Researcher: The target is an Sm domain-containing protein from Thermoactinomyces: MNREQDQILSQLKEKGDTVKIYLVNGYQYQGKVNDFDKYTLSIEVDGEMFVISKKMVSTIEMSKPPEMF

The starting binder is a nanobody, numbered sequentially along its chain: QVQLQESGGGLVQAGGSLRLSCTVSGRIPSIGALGWFRQAAGKGREFVAAMIWGVNIRYHTDSVKGRFTISKDSAKNTMYLQMNSLKPEDTAVYYCAHLVYDVSSLRFLRVDNWGQGTQVTVSS

Backbone model:
């Protein structure tokens, strides 16, 4: 279990930022993180909910530029 | 403390591609952040891209999205910046950087150290 990934997912859910989630099979989802648990996350894409296994997640691309010092 | 060595810069025609490399000496923790900044002549350093090493989260500044991609090879302890569709305004010294990232706020707090820089020159 990746505690750092869960901390980041929690912040994305709270802030409501749009992200792009790339899967290991080449599929991608662009939307807002709705919720997550130990094994899965859900992402809202254009009003529809998709459930994704965390094991399938390759990379998360942040849509906003990071806040810098 | 990690040490950073950039390579891959050079002269390229507009529309061309380059891949920059940053080899890291030392261990990078899972929440460690590495990034690319660039500095054009007479300008300040500006953020280009960053990644969180162990959790595969990445950021790109808006002006390079779709053209530049940050990535890594964990076995080689190396970060890359693939630069496609290069424009003359991408001309700059590119710096690898080790950044402090705060997962609880999703903020970069500071740069811990910089590489030496590598020149990228894009001719029209």
């Amino acid at each position: 279990m990746n505690r750092e990934q869960d901390q980041i997912l929690s912040q994305l859910k709270e802030k409501g930022d749009t992200v792009k989630i790339y899967l290991v099979n080449g599929y991608q989802y662009q939307g807002k993180v709705n919720d997550f648990d130990k094994y899965t996350l859900s992402i809202e894409v254009d009003g529809e909910m998709f459930v994704i296994s965390k094991k399938m997640v390759s990379t998360i691309e942040m849509s906003k530029p990071p806040e810098m010092f | 403390q990690v040490q950073l060595q950039e390579s891959g810069g050079g002269l390229v025609q507009a529309g061309g591609s380059l891949r920059l490399s940053c080899t890291v000496s030392g261990r990078i923790p899972s929440i460690g952040a590495l990034g690319w900044f660039r500095q054009a002549a007479g300008k300040g350093r500006e953020f280009v891209a960053a990644m969180i090493w162990g959790v595969n989260i990445r950021y790109h500044t808006d002006s390079v999205k779709g053209r530049f991609t940050i990535s890594k090879d964990s076995a080689k302890n190396t970060m890359y910046l693939q630069m496609n569709s290069l424009k003359p305004e991408d001309t700059a010294v590119y710096y690898c950087a080790h950044l402090v990232y705060d997962v609880s706020s999703l903020r970069f707090l500071r740069v811990d150290n910089w590489g030496q820089g590598t020149q990228v020159t894009v001719s029209s």

Modeller: All structures and binding effects here are computed predictions, not measurements.

Researcher: The binder's CDR2 Arg58 lies against target Thr59 and forms a salt bridge with Glu61. Would Arg58→Val outcompete the starting baseline?

Modeller: Plausibly not; they are predicted to be evenly matched. Valine keeps the packing and the backbone hydrogen bonds to target Ile60 and Met62, so the salt bridge seems dispensable. The baseline stays.

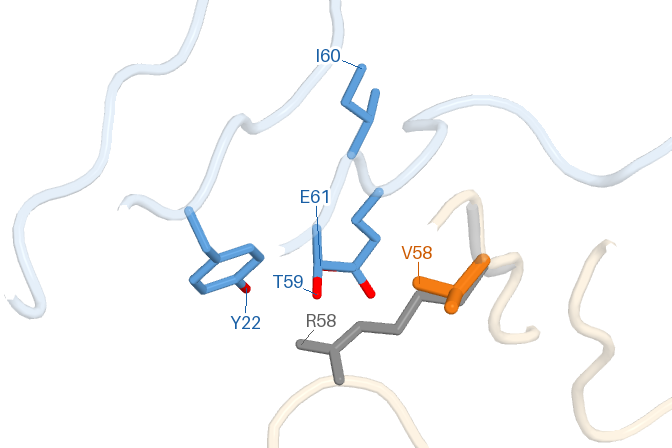
Arg58→Val, old side chain gray and new orange, with target Tyr22, Thr59, Ile60 and Glu61 in blue. Here and below, any dashes link polar atoms that lie close in one sampled model; a bond that most other predictions lack is treated as absent in the text.

Researcher: In CDR3, Leu99 grazes target Met68 and Phe69, while Ser105 grazes Gln11 and Lys15. Does Leu99→Pro with Ser105→Arg reduce affinity?

Modeller: Yes, predicted affinity falls. Pro99 has no steady contact, Arg105 stays peripheral, and binder Val111 leaves target Phe69. Proline may distort the loop, but neither mutation is isolated.

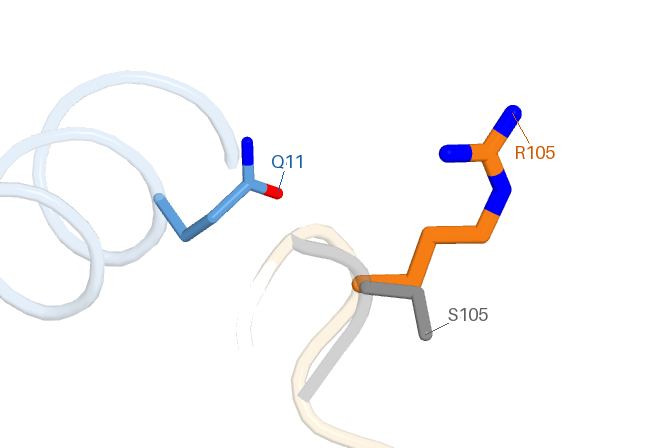
Ser105→Arg beside target Gln11.

Researcher: CDR3's Phe108 rests on target Pro66 and Met68. Is Phe108→Leu with Leu99→Ile an upgrade or a downgrade?

Modeller: A large predicted downgrade. Leu108 keeps the same partners and Ile99 loses only marginal ones, so the contacts don't explain it.

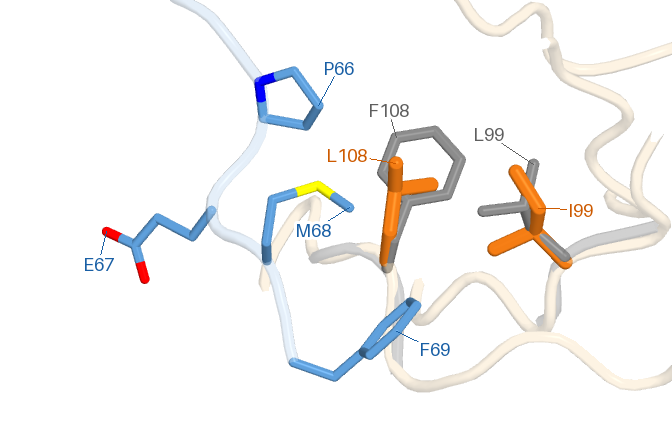
Phe108→Leu and Leu99→Ile near target Pro66 through Phe69.

Researcher: CDR2's Tyr59 sits against target Met62 and Pro66. Would Tyr59→His with Phe108→Tyr outcompete the baseline?

Modeller: No, it is predicted to lose badly. Both residues keep their packing, but Tyr108 loses backbone hydrogen bonds to target Glu67 and Phe69, which may loosen CDR3.

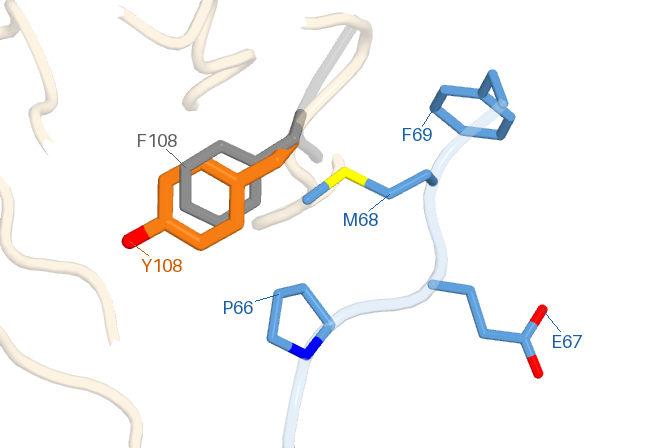
Phe108→Tyr near target Pro66 through Phe69.

Researcher: CDR2's Asn56 hydrogen-bonds to the target backbone at Ser58 and Ile60. Does Asn56→Tyr with Arg58→Phe reduce affinity?

Modeller: Yes, sharply in the prediction, and no reliable pose emerges. The rings may crowd the paired strands.

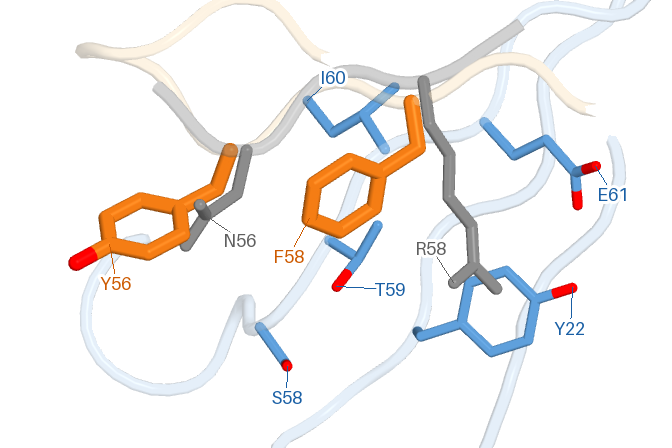
Asn56→Tyr and Arg58→Phe with target Tyr22 and Ser58 through Glu61.

Researcher: CDR2's Ile57 touches target Ile8 and Met62, and CDR3's Ser104 hydrogen-bonds to target Gln11. Is combining Ile57→Val, Arg58→Val, Ser104→Gly and Ser105→Glu an upgrade or a downgrade?

Modeller: A predicted upgrade, and all four enter the baseline. The valines preserve the packing, while Gly104 only brushes Gln11. Glu105 may complement the target's positive Lys15, though contact is marginal and no single mutation can take credit.

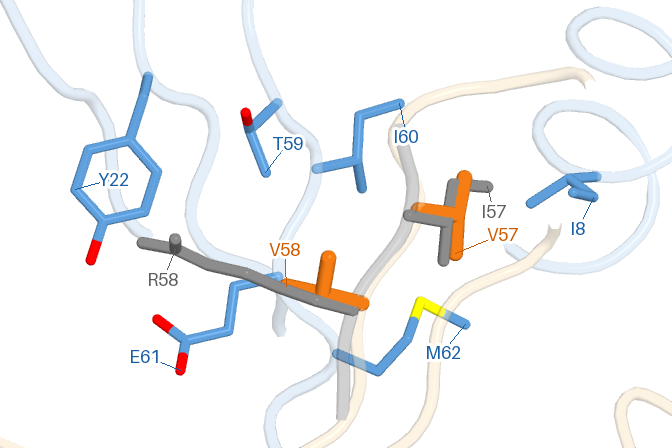
Ile57→Val and Arg58→Val with target Ile8, Tyr22 and Thr59 through Met62.

Researcher: CDR3's Leu106 nestles against the target helix at Ile8, Gln11, Leu12 and Lys15. Would Leu106→Glu outcompete the baseline?

Modeller: No, it is expected to lose. Glutamate gains a hydrogen bond to Gln11 and a salt bridge to Lys15 but abandons Ile8 and Leu12. Those bonds apparently cannot repay the lost hydrophobic packing.

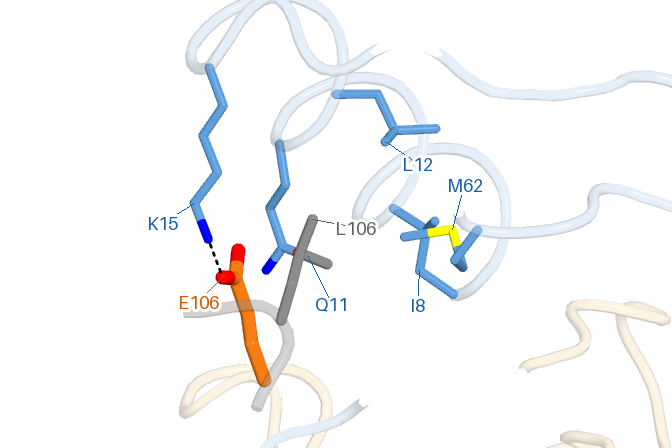
Leu106→Glu among target Ile8, Gln11, Leu12 and Lys15.

Researcher: CDR2's Gly54 has no steady target contact. Does Gly54→Asn reduce affinity?

Modeller: No, it raises predicted affinity and joins the baseline. Asn54 only skims target Glu4, but binder Tyr59 gains target Pro65, and binder Val103 replaces Ile31 against Glu4. The benefit may be indirect.

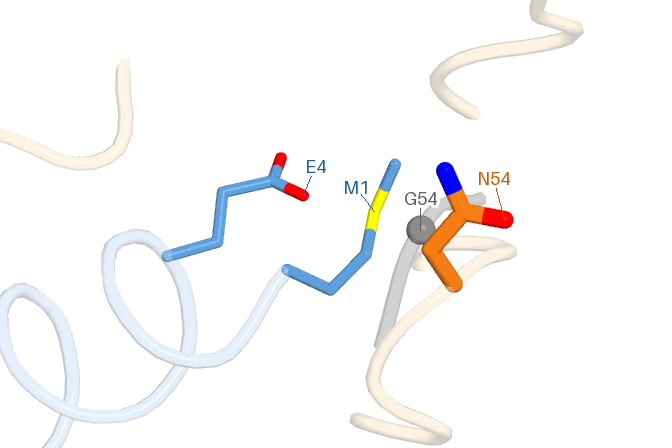
Gly54→Asn near target Met1 and Glu4.

Researcher: Binder Tyr59 now touches target Met62, Pro65 and Pro66, and binder Leu106 touches Ile8, Gln11 and Lys15. Is Tyr59→Phe with Leu106→Trp an upgrade or a downgrade?

Modeller: A predicted downgrade. Phe59 keeps its partners, and Trp106 additionally reaches target Leu12, Met62, Pro66 and Glu67. More contact need not mean a better fit; either the bulk or the missing hydroxyl could be responsible.

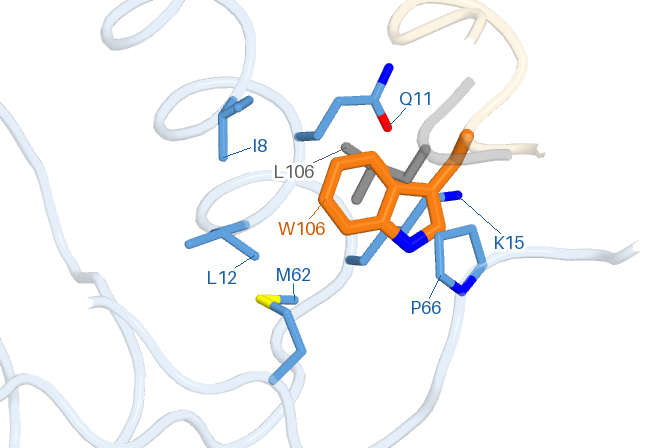
Leu106→Trp among target Ile8, Gln11, Leu12, Lys15, Met62 and Pro66.

Researcher: Binder Asn54 skims target Glu4, and Val58 meets target Thr59 and Glu61. In CDR3, Arg107 touches target Glu67 and Arg110 grazes target Phe69. Would Asn54→Gly, Val58→Thr, Arg107→Lys and Arg110→Lys together outcompete the baseline?

Modeller: No, they are predicted to lose, although Thr58 hydrogen-bonds to Glu61, Lys107 keeps Glu67 and Lys110 settles against Phe69. The contacts that arrived with Asn54 vanish, so that reversal may contribute.

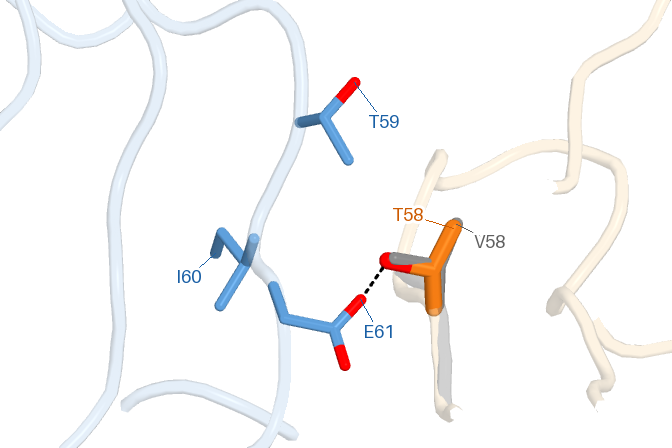
Val58→Thr beside target Thr59, Ile60 and Glu61.

Researcher: Does Val58→Gln alone, over target Thr59 and Glu61, reduce affinity?

Modeller: Yes, modelled affinity drops. Gln58 keeps the backbone pairing but stops packing against Glu61. Arginine and valine both supply that packing, suggesting it matters.

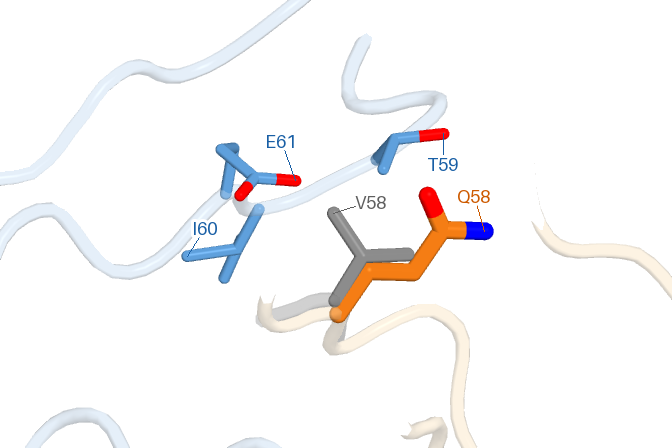
Val58→Gln beside target Thr59, Ile60 and Glu61.

Researcher: CDR3's Val103 leans on target Glu4, Gln7 and Ile8. Is Val103→Thr an upgrade or a downgrade?

Modeller: A predicted downgrade. Threonine hydrogen-bonds to Gln7 but loses Ile8. Its shape resembles valine's, so the hydroxyl probably suits this patch less than a methyl does.

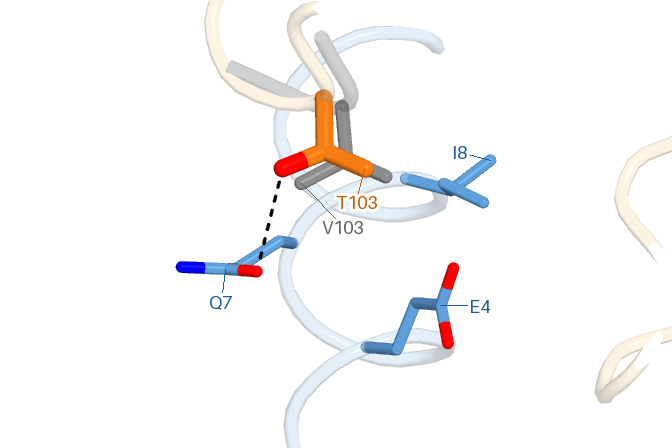
Val103→Thr with target Glu4, Gln7 and Ile8.

Researcher: Binder Phe108 now covers target Pro66, Met68 and Phe69. Would Phe108→Tyr alone outcompete the baseline?

Modeller: No, it is predicted to lose heavily. The backbone bonds survive, but packing against Phe69 goes. In this pose, the hydroxyl may be costly to bury in nonpolar surroundings.

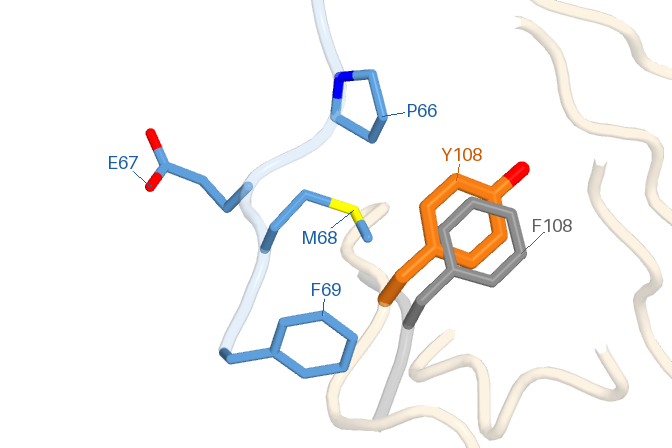
Phe108→Tyr beside target Pro66 through Phe69.

Researcher: CDR3's Val111 also touches target Phe69. Does Phe108→Lys with Val111→Met reduce affinity?

Modeller: No, predicted affinity rises, and both join the baseline. Lys108 lies against target Glu67 and Phe69, and Met111 bonds to Phe69 backbone to backbone. Binder Leu109 now covers target Pro66 and Met68 and makes Phe108's former backbone bonds. The loop apparently slips by one residue, keeping a hydrophobic side chain on that patch. Neither mutation's share is isolated.

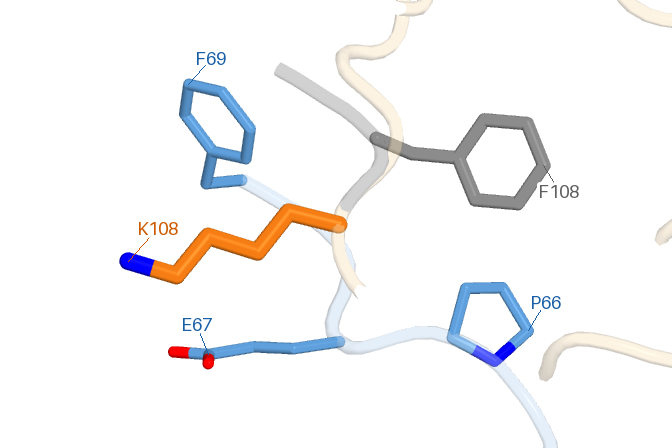
Phe108→Lys with target Pro66, Glu67 and Phe69, the old binder overlaid on the new pose.

Researcher: Besides Leu109 on that patch, binder Asn56 bonds to the target strand, Val57 touches target Ile8 and Met62, and CDR3's Tyr101 hydrogen-bonds to target Glu4. Is combining Asn56→Lys, Val57→Thr, Tyr101→Glu and Leu109→Met an upgrade or a downgrade?

Modeller: A steep predicted downgrade, without a dependable pose. Glu101 might repel Glu4, or losing Asn56 might unsettle the strand, but the causes cannot be separated.

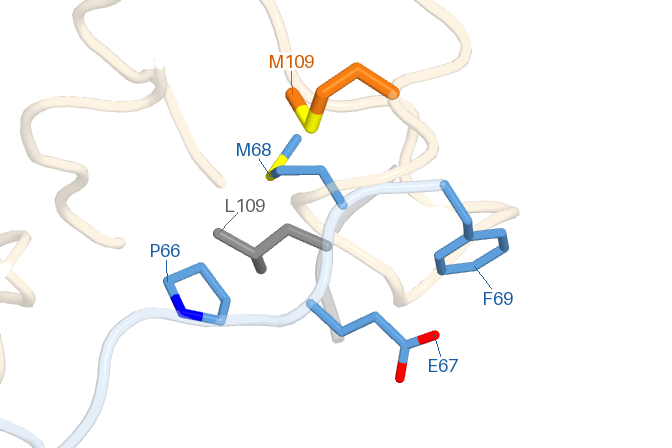
Leu109→Met near target Pro66 through Phe69, the variant overlaid on the earlier pose.

Researcher: CDR2's Val55 contacts target Glu4, Gln5 and Ile8. Would Val55→Lys outcompete the baseline?

Modeller: No, it is expected to lose by far. Lysine bonds to the backbone of target Met1 but leaves Gln5, and binder Asn54 loses its hydrogen bond to Glu4. A compact nonpolar side chain probably fits this helix better.

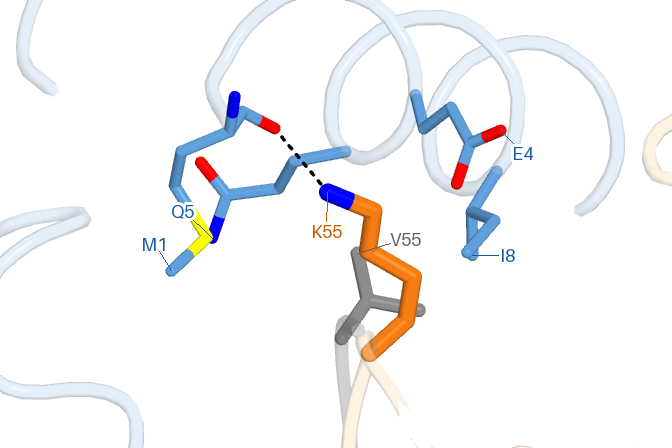
Val55→Lys with target Met1, Glu4, Gln5 and Ile8.

Researcher: Binder Tyr59 rests on target Met62 and Pro66, and binder Leu106 on Ile8, Gln11 and Leu12. Does Tyr59→Arg with Leu106→His reduce affinity?

Modeller: Yes, predicted affinity falls greatly, and the pose is uncertain. Both put more polar groups at largely hydrophobic sites, a plausible cause.

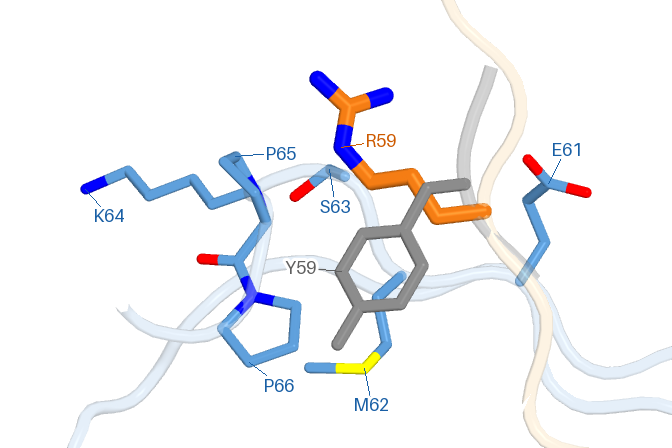
Tyr59→Arg near target Glu61 through Pro66.

Researcher: Which design comes out best overall?

Modeller: The one carrying Gly54→Asn, Ile57→Val, Arg58→Val, Ser104→Gly, Ser105→Glu, Phe108→Lys and Val111→Met. It has a confidently modelled interface and is predicted to bind far better than the start: QVQLQESGGGLVQAGGSLRLSCTVSGRIPSIGALGWFRQAAGKGREFVAAMIWNVNVVYHTDSVKGRFTISKDSAKNTMYLQMNSLKPEDTAVYYCAHLVYDVGELRKLRMDNWGQGTQVTVSS

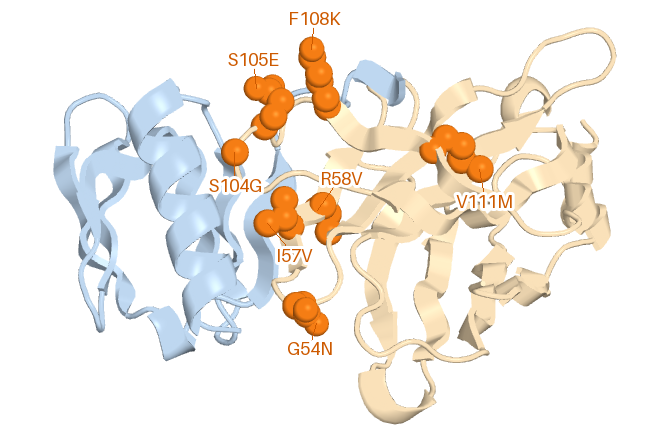
The final complex, target pale blue and binder pale orange, with mutated side chains as orange spheres.

Researcher: What does this target want from a binder?

Modeller: The predictions favor backbone pairing supported by hydrophobic packing. CDR2 pairs with target Ile60 and Met62, using Asn56, valines at 57 and 58, and neighboring Tyr59. CDR3 pairs with target Glu67 and Phe69 and places a nonpolar side chain over Pro66 and Met68: Phe108, or Leu109 in the shifted loop.

Along the target helix, they favor aliphatic binder residues at 55, 103 and 106. Polar partners suit the edges, where binder Asn54 and Tyr101 meet target Glu4, Glu105 meets target Lys15, and Arg107 meets target Asp17.

They disfavor lysine at binder position 55, glutamine at 58, threonine at 103, glutamate at 106 and tyrosine at 108. Above all, they argue against giving up hydrophobic packing to gain a hydrogen bond or salt bridge.